# A nanobody against a Paenibacillus PRD domain-containing protein

How can one binder fit both a glutamate-rich loop and helices that mix hydrophobic and polar side chains? This site on a PRD domain-containing protein from Paenibacillus presents both. Polar groups need partners to replace the water they lose on binding, while nonpolar groups need a close match in shape.

Target sequence: MDRIERILHDIPAKTKADPDELEELRPMLHCLLAGSERIGLPLTDDRLLVIAIHLLGFARRRKQEESLPELEESMLDEVSPELAKLSRCTLRSYGELAEKAIDDAEVFYLTVHFEAARNQ

Starting nanobody (VHH, 125 residues): EVQLVESGGGVVQPGGSLRLSCAASGFNFGDHDTYWYRQAAGIERELIAAILEFDALFYVDSVKGRFTISRDNSENTMYLQMNSLRAEDTGLYYCARRLNRTVRRPVDLRDNLSWGQGTLVTVSS

Predicted complex (target, then binder):
Amino acid sequence: MDRIERILHDIPAKTKADPDELEELRPMLHCLLAGSERIGLPLTDDRLLVIAIHLLGFARRRKQEESLPELEESMLDEVSPELAKLSRCTLRSYGELAEKAIDDAEVFYLTVHFEAARNQ
Amino acid sequence: EVQLVESGGGVVQPGGSLRLSCAASGFNFGDHDTYWYRQAAGIERELIAAILEFDALFYVDSVKGRFTISRDNSENTMYLQMNSLRAEDTGLYYCARRLNRTVRRPVDLRDNLSWGQGTLVTVSS
């Protein structure tokens, strides 16, 4: 079983993710793994699992036309631009978002997980 | 009823340390994004540190390496350990938690928080 399949299999039952939701995660997981390898960011399976659960929340927010609260003015400036680019790339791979602006709050909250991985 | 109660503020000399506590009731810290803000005189409250989803930590650059945010879920208490304090760290320190996980229209983060009453930190020689 490849790494992405293990991660999708390990998403907790309490999330009630259905197979269609799991399929939506694949492009994002592929993009972030390729990007993380390219920049030398080590992602443990534990970190990748929590990122996958976060991305499930992202996909659900998009379908339900919900958002995260808007960031404080300087929050995004306090994270690595390189990791924020990885986040934007990852989120752009979700379905219909390829040409749309990415919500800065979604970029920030994904980026802090990459920051946590870098600082392990 | 949701309450956040900060404590541990006081007067300290530059280079000193303080440990702030935020005791919570009516919710569990482990279930919410939680934050420390500070407010110096004449300035709006500013985010300084957070414990986010899955214990991801965030710090603003001005406190990185000097401040450590943590929590003890068995005591339902969040902490801010402040070391190498400077005069510019003087201010009211607020604990906060996120009210709604999501919103359906634009809402600033600070307008989507529940706040404690603050604890005063004074750094002076």
């Amino acid at each position: 079983m490849d790494r992405i399949e293990r991660i999708l299999h390990d998403i907790p039952a309490k999330t009630k993710a259905d197979p269609d939701e799991l399929e939506e995660l694949r492009p994002m997981l592929h993009c972030l793994l390729a990007g993380s390898e390219r920049i030398g960011l080590p992602l443990t399976d534990d970190r990748l699992l929590v990122i996958a659960i976060h991305l499930l929340g992202f996909a659900r927010r998009r379908k339900q036309e919900e958002s995260l609260p808007e960031l404080e003015e300087s929050m995004l400036d306090e994270v690595s631009p390189e990791l924020a680019k990885l986040s934007r790339c990852t989120l752009r791979s979700y379905g219909e978002l390829a040409e749309k602006a990415i919500d800065d709050a979604e970029v920030f909250y994904l980026t802090v997980h990459f920051e946590a991985a870098r600082n392990q | 009823e949701v309450q956040l109660v900060e404590s541990g503020g006081g007067v300290v000399q530059p280079g000193g340390s303080l440990r702030l506590s935020c005791a919570a009731s009516g919710f569990n810290f482990g279930d919410h994004d939680t934050y420390w803000y500070r407010q110096a005189a004449g300035i709006e409250r500013e985010l300084i540190a957070a414990i986010l989803e899955f214990d991801a930590l965030f710090y603003v650059d001005s406190v990185k390496g000097r401040f450590t945010i943590s929590r003890d879920n068995s005591e339902n208490t969040m902490y801010l350990q402040m070391n190498s304090l400077r005069a510019e760290d003087t201010g009211l320190y607020y604990c906060a938690r996120r009210l709604n996980r999501t919103v359906r229209r634009p809402v600033d983060l600070r307008d989507n928080l529940s706040w404690g009453q603050g604890t005063l930190v004074t750094v002076s020689s």

All structures and binding effects described here are computed predictions, and none is measured. Numbering runs sequentially along each chain and follows no antibody scheme. CDR1, CDR2 and CDR3 are the binder's variable loops. Every substitution is in the binder, and each mutant is made from, and compared with, the best design so far.

## CDR3 along the acidic loop

Binder Val107 makes a backbone-to-backbone hydrogen bond with target Glu70. Is p.Val107Arg likely to improve, impair or maintain binding?

Result: It is predicted to impair binding greatly, and the starting design stays. The mutant has no reliably modelled position on the target. Arginine might seem suited to an acidic loop, but the beta-branched valine may help hold the backbone extended for pairing.

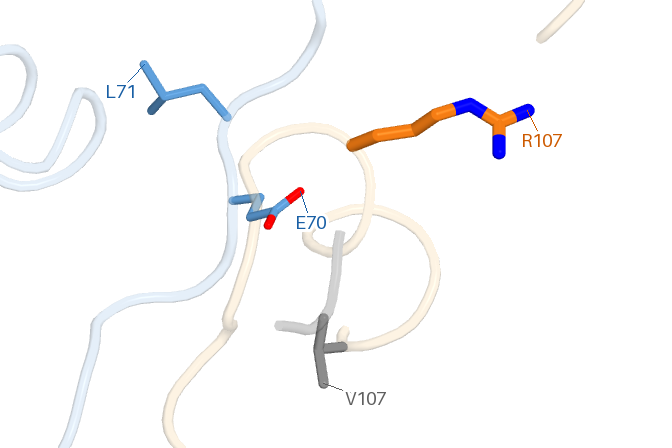
The p.Val107Arg mutant is overlaid on the earlier pose, with the old side chain gray, the new one orange, and target Glu70 and Leu71 blue. Each close-up shows one of several predicted models, with close polar atoms joined by dashes; the discussion ignores those that don't recur across predictions.

Binder Arg110 lies against target Glu72 and forms a salt bridge with it. Where does p.Arg110His belong: stronger binder, weaker binder or no change?

Result: A much weaker binder is predicted, and the substitution is dropped. Its placement is uncertain, but histidine is shorter and mostly uncharged, so it probably cannot replace the salt bridge.

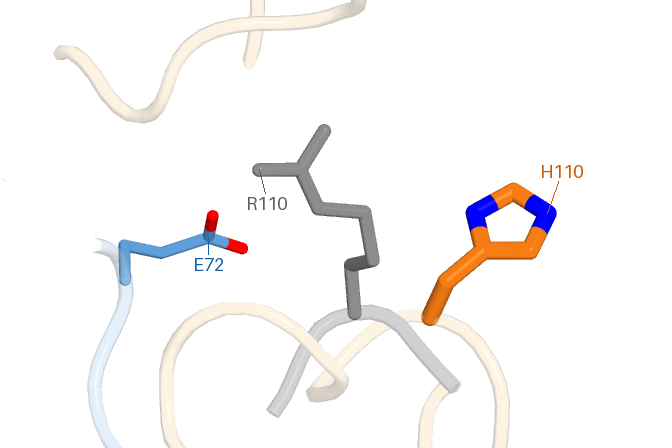
The p.Arg110His mutant is overlaid on the earlier pose beside target Glu72.

## CDR2 beside a helical histidine

Binder Glu53 hydrogen-bonds to target His54. Would the p.Glu53Gly mutant bind better or worse than the best design so far?

Result: Worse, by prediction, so glutamate stays. No dependable binding arrangement emerges. Glycine removes the side chain and frees the backbone, and either effect could unsettle CDR2.

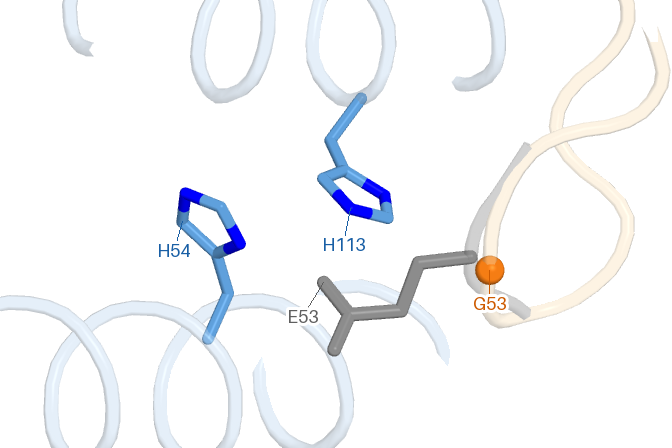
An overlay on the earlier pose shows p.Glu53Gly with target His54 and His113.

## CDR3 around target Glu66 and Pro69

Binder Thr102 touches target Arg61 and Glu66 and hydrogen-bonds to the latter. Is it true that p.Thr102Val would impair recognition?

Result: True, recognition is predicted to suffer, and threonine is kept. The new contacts cannot be assigned with confidence. Valine has nearly the same shape with a methyl in place of the hydroxyl, which points to the hydrogen bond as the useful feature.

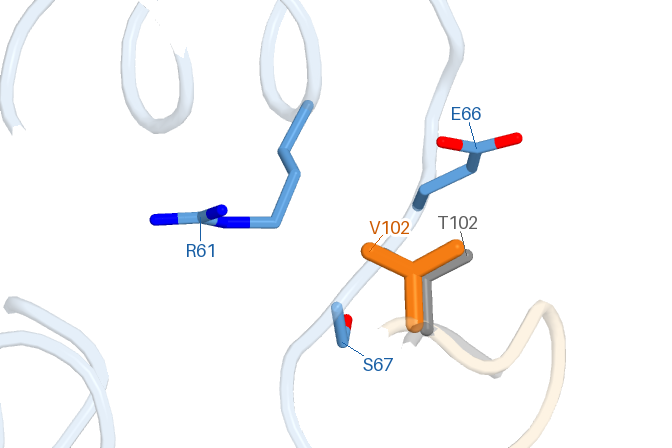
A close-up shows p.Thr102Val with target Arg61, Glu66 and Ser67.

Binder Asn112 rests against target Pro69. Does p.Asn112Val give a better, worse or equivalent binder?

Result: A far worse binder is predicted, and asparagine stays. The mutant finds no convincing fit. Valine's branching may suit this part of CDR3 poorly, though the original contact does not explain so large a loss.

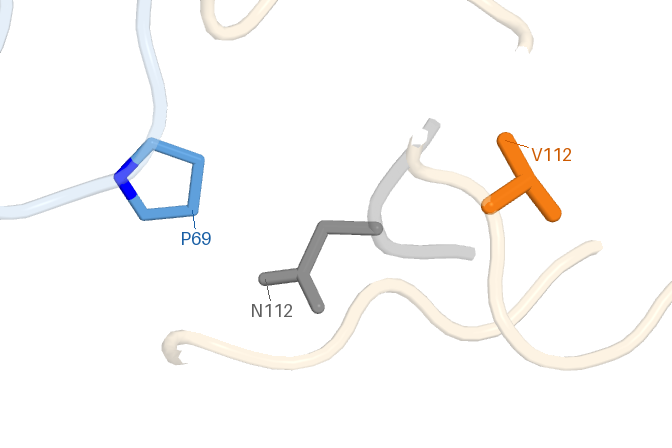
The p.Asn112Val mutant is laid onto the earlier pose near target Pro69.

Binder Arg104 hydrogen-bonds to the backbone of target Gln64 and lies along target Glu66, forming a salt bridge. Do you expect p.Arg104Ile to improve, impair or maintain binding?

Result: It is expected to impair binding severely and is not carried forward. The modelled complex is unreliable. Isoleucine's side chain can supply neither polar interaction, which probably accounts for the loss.

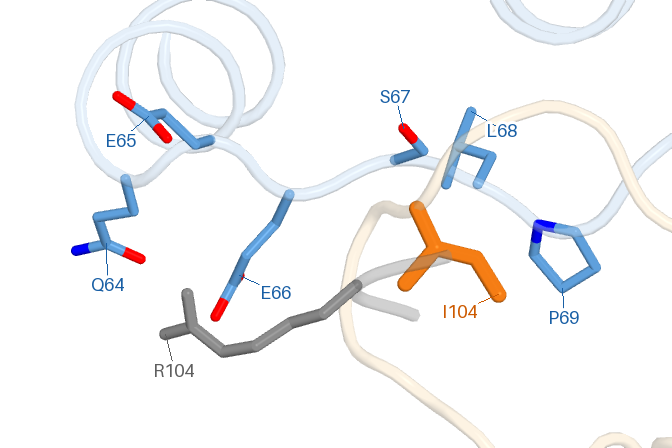
An overlay on the earlier pose shows p.Arg104Ile with target Gln64 through Pro69.

Binder Arg98 sits against target Pro69. Which bin fits p.Arg98Gly: stronger binder, weaker binder or no change?

Result: A much weaker predicted binder, so arginine is retained. The mutant's orientation on the target is unresolved. Glycine may both remove packing and loosen the base of CDR3.

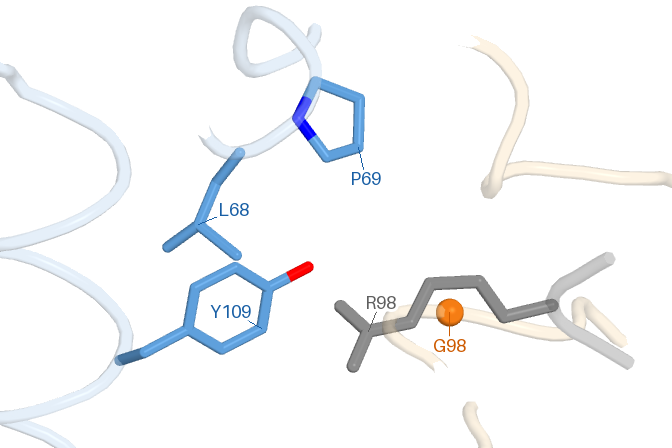
A close-up shows p.Arg98Gly with target Leu68, Pro69 and Tyr109.

## CDR2 on the helical face

Binder Leu52 nestles against target Phe108, Tyr109 and Val112. Would p.Leu52Phe bind better or worse than the best design so far?

Result: Far worse in the prediction, and leucine stays. No trustworthy pose is available to inspect. The larger, stiffer ring may be hard to accommodate in this version of the interface.

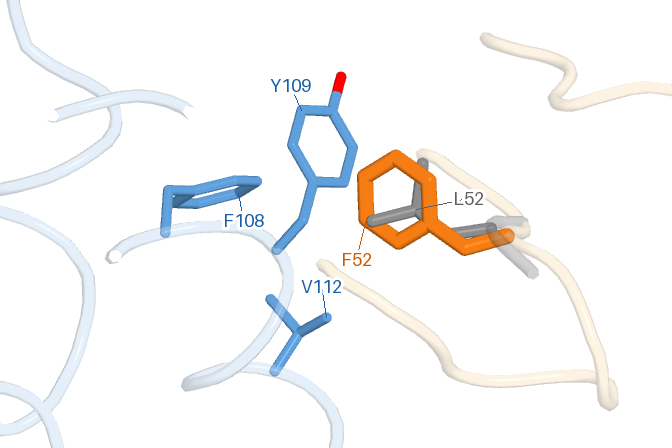
The p.Leu52Phe mutant is overlaid on the earlier pose with target Phe108, Tyr109 and Val112.

Binder Phe58 contacts target Glu78 and Phe108. Suppose p.Phe58Val is said to impair recognition: is that true?

Result: True, predicted recognition falls sharply, and the substitution is set aside. The new contacts are uncertain, but valine is probably too short to cover the surface that the ring spans.

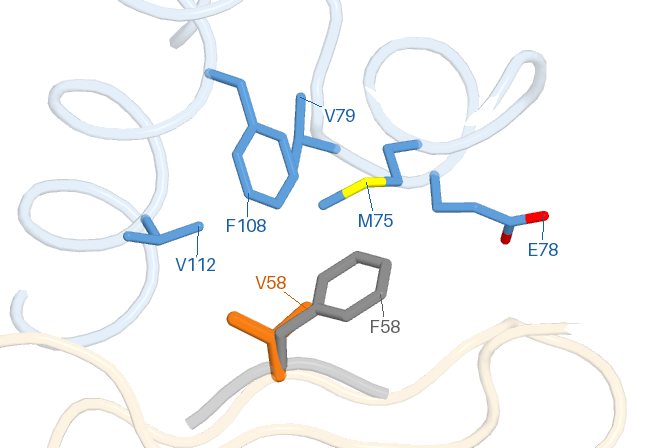
An overlay on the earlier pose shows p.Phe58Val with target Met75, Glu78, Val79, Phe108 and Val112.

The same binder Phe58, with its contacts to target Glu78 and Phe108, can instead become proline. Is p.Phe58Pro a better, worse or equivalent binder?

Result: A worse binder is predicted, again without a dependable pose, so phenylalanine remains. Both replacements suggest that the large aromatic side chain matters. The contacts do not explain why proline costs less than valine.

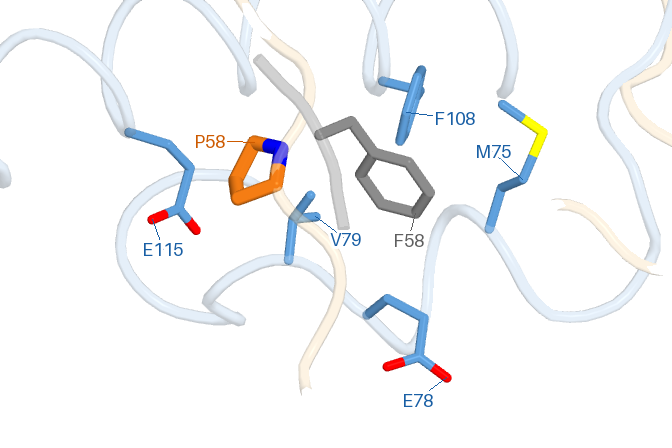
The p.Phe58Pro mutant is laid onto the earlier pose with target Met75, Glu78, Val79, Phe108 and Glu115.

Binder Ala56 only grazes target Val112 and His113. Should p.Ala56Leu improve, impair or maintain binding?

Result: It is predicted to improve binding greatly, and this mutant becomes the best design so far. Leu56 now packs against both residues, probably filling space that alanine leaves open. Elsewhere, binder Glu53 loses its hydrogen bond to target His54, and binder Arg98 loses its contact with target Pro69. The added nonpolar packing appears to outweigh these losses.

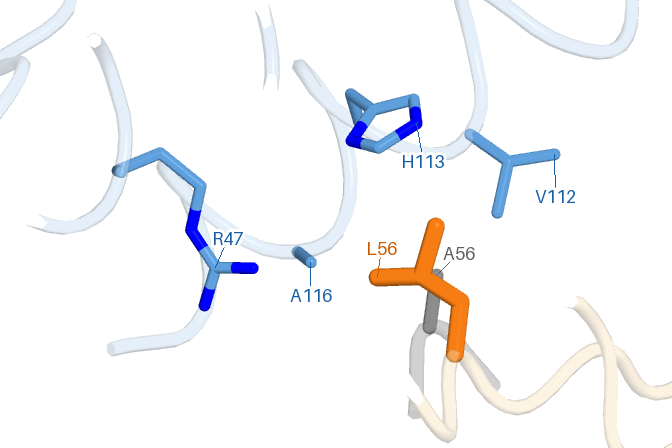
A close-up shows p.Ala56Leu with target Arg47, Val112, His113 and Ala116.

## CDR3 opposite target Glu70

In the design carrying Leu56, binder Asp108 lies near target Glu70, which is also negatively charged. How would you sort p.Asp108Arg: stronger binder, weaker binder or no change?

Result: A much stronger binder is predicted, and Arg108 is carried forward with Leu56. The arginine makes only glancing contact with target Pro69 and Glu70. With no salt bridge modelled, relief of charge repulsion is the likeliest explanation.

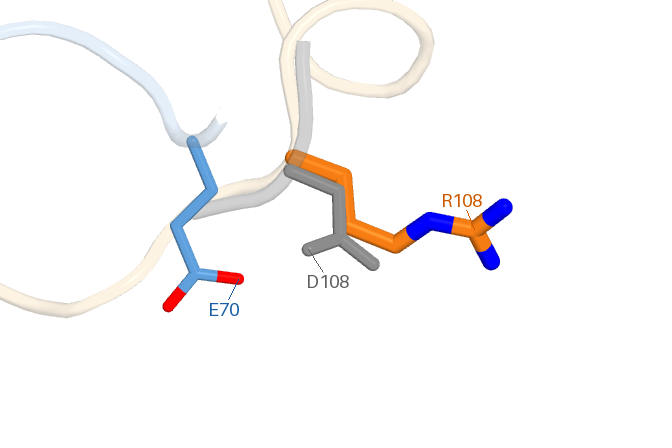
A close-up shows p.Asp108Arg beside target Glu70.

## CDR2 beside the target's aromatic pair

With Leu56 and Arg108 in the binder, its Leu52 contacts target Tyr109 and Val112. Would p.Leu52Phe bind better or worse than this best design so far?

Result: Neither, as predicted binding is about the same, and Leu52 is kept. The ring touches target Phe108 as well as Tyr109 and Val112, with no evident benefit. The same substitution is very costly in the starting design, so its effect depends on context. Perhaps an interface better anchored elsewhere can adjust to the extra bulk.

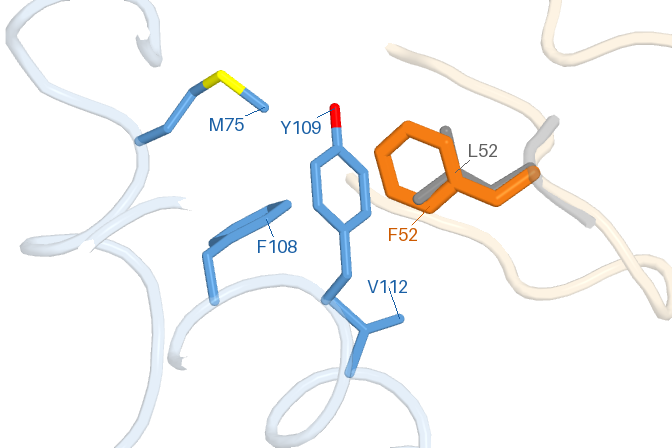
A close-up shows p.Leu52Phe with target Met75, Phe108, Tyr109 and Val112.

## The margins in CDR3 and CDR1

Binder Pro106 just brushes target Glu70. How do you rate p.Pro106His: better, worse or equivalent?

Result: Equivalent in predicted binding, so proline stays. The histidine lies against target Glu70 and hydrogen-bonds to it, while binder Lys64 gains a hydrogen bond to the backbone of target Glu78. These bonds may do little more than replace bonds to water.

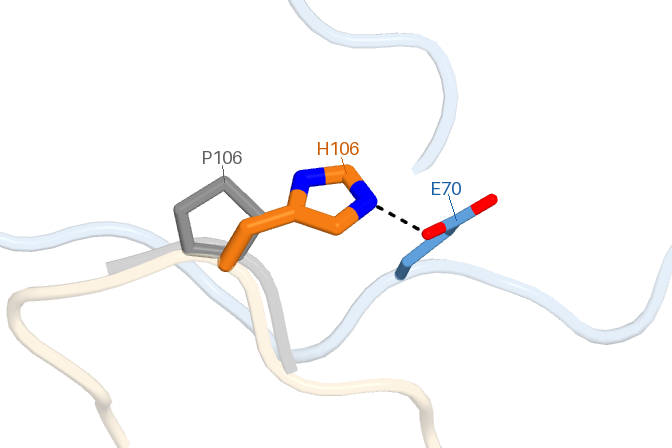
A close-up shows p.Pro106His next to target Glu70.

Binder Asn28, in CDR1, has no consistent contact with the target. Is p.Asn28Thr likely to improve, impair or maintain binding?

Result: It is predicted to maintain binding and is not adopted. Threonine makes no lasting contact either, so the exchange probably leaves the interface undisturbed.

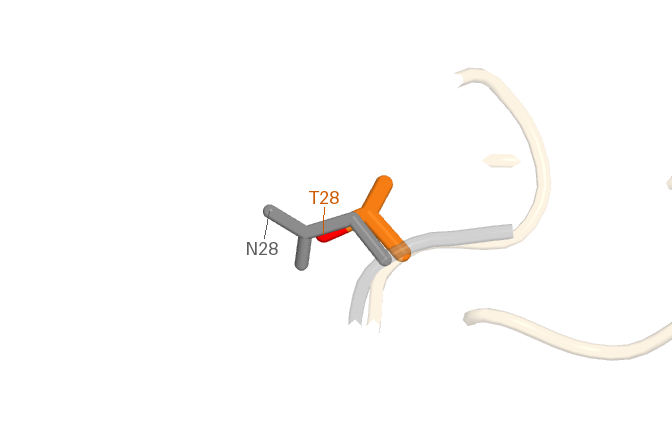
A close-up shows p.Asn28Thr, with no target residue near enough to draw.

## CDR3 side chains facing the acidic loop

Binder Thr102 still touches target Arg61 and Glu66 and hydrogen-bonds to Glu66. Does p.Thr102Leu count as a stronger binder, a weaker binder or no change?

Result: A weaker binder is predicted, and threonine stays. Leucine keeps the packing against both residues but loses the hydrogen bond, and binder Arg101 now comes close to the similarly charged target Arg61. That repulsion may contribute, although the missing hydroxyl would explain both the valine and leucine outcomes.

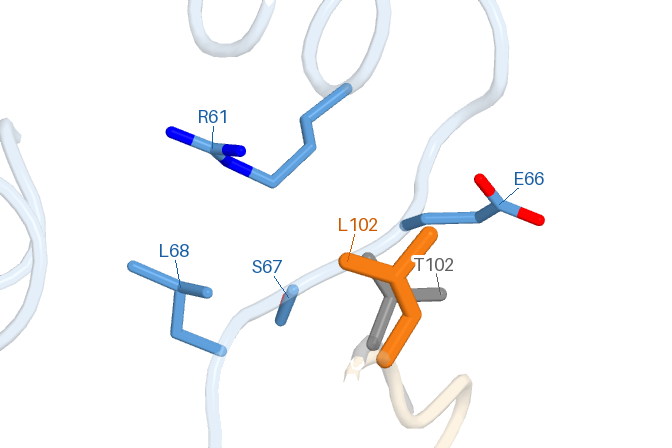
A close-up shows p.Thr102Leu with target Arg61, Glu66, Ser67 and Leu68.

Binder Arg108 lightly touches target Pro69 and Glu70. Would p.Arg108Asn bind better or worse than the best design so far?

Result: Neither, with predicted binding about the same, so Arg108 is retained. Asparagine hydrogen-bonds to the backbone of target Leu71. Meanwhile, binder Leu47 and Leu109 lose their packing against target Glu72, as does binder Phe58 against target Met75. A neutral residue serving about as well as arginine supports the inference that removing aspartate's charge is what matters most here.

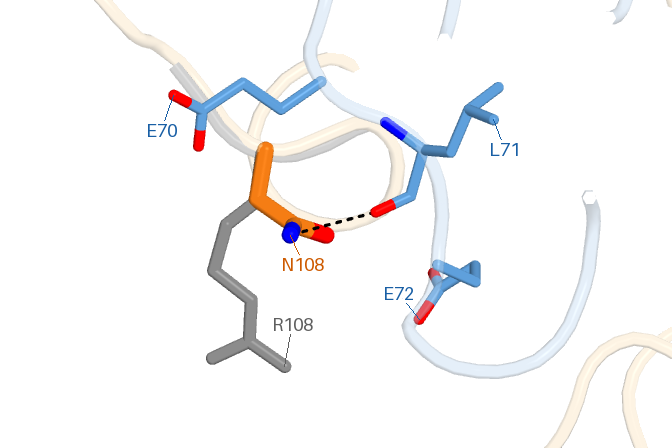
A close-up shows p.Arg108Asn with target Glu70, Leu71 and Glu72.

## The whole interface

The best design overall carries p.Ala56Leu and p.Asp108Arg. Its predicted binding is far better than that of the starting design, and its interface is modelled with confidence.

Final sequence: EVQLVESGGGVVQPGGSLRLSCAASGFNFGDHDTYWYRQAAGIERELIAAILEFDLLFYVDSVKGRFTISRDNSENTMYLQMNSLRAEDTGLYYCARRLNRTVRRPVRLRDNLSWGQGTLVTVSS

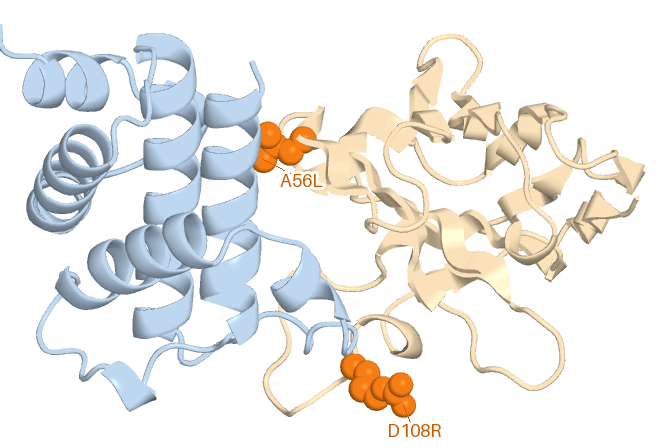
The final complex is shown with the target pale blue, the binder pale orange, and the side chains from p.Ala56Leu and p.Asp108Arg as orange spheres.

## What this target wants from a binder

On the helical face, the predictions favor hydrophobic side chains large enough to reach the target: leucine at binder position 56 against target Val112 and His113, and phenylalanine at binder position 58 against target Met75, Glu78 and Phe108. Leucine suffices at binder position 52, where phenylalanine is neutral or very costly depending on context. Binder Phe54 and the framework residues Tyr37, Leu47, Val60 and Asp61 also contact the target, but no substitution tests them.

Along the acidic loop, the modelled interface rests on backbone hydrogen bonds from binder Val103, Val107 and Leu109, supported by polar side chains. The predictions favor arginines at binder positions 104 and 110 to pair with target Glu66 and Glu72, the hydroxyl-bearing threonine at binder position 102, and a neutral or positive residue, such as asparagine or arginine, at binder position 108. They also favor keeping binder Val107 and Asn112, while positions 28 and 106 tolerate the replacements tried.

The predictions disfavor a negative charge at binder position 108, smaller side chains at 58, nonpolar replacements at 102 and 104, and, at least in the starting design, glycine at 53 or 98. Nor do they reward positive charge everywhere along the acidic loop: arginine is favored where it forms a salt bridge or replaces a repelling charge, and strongly disfavored in place of binder Val107.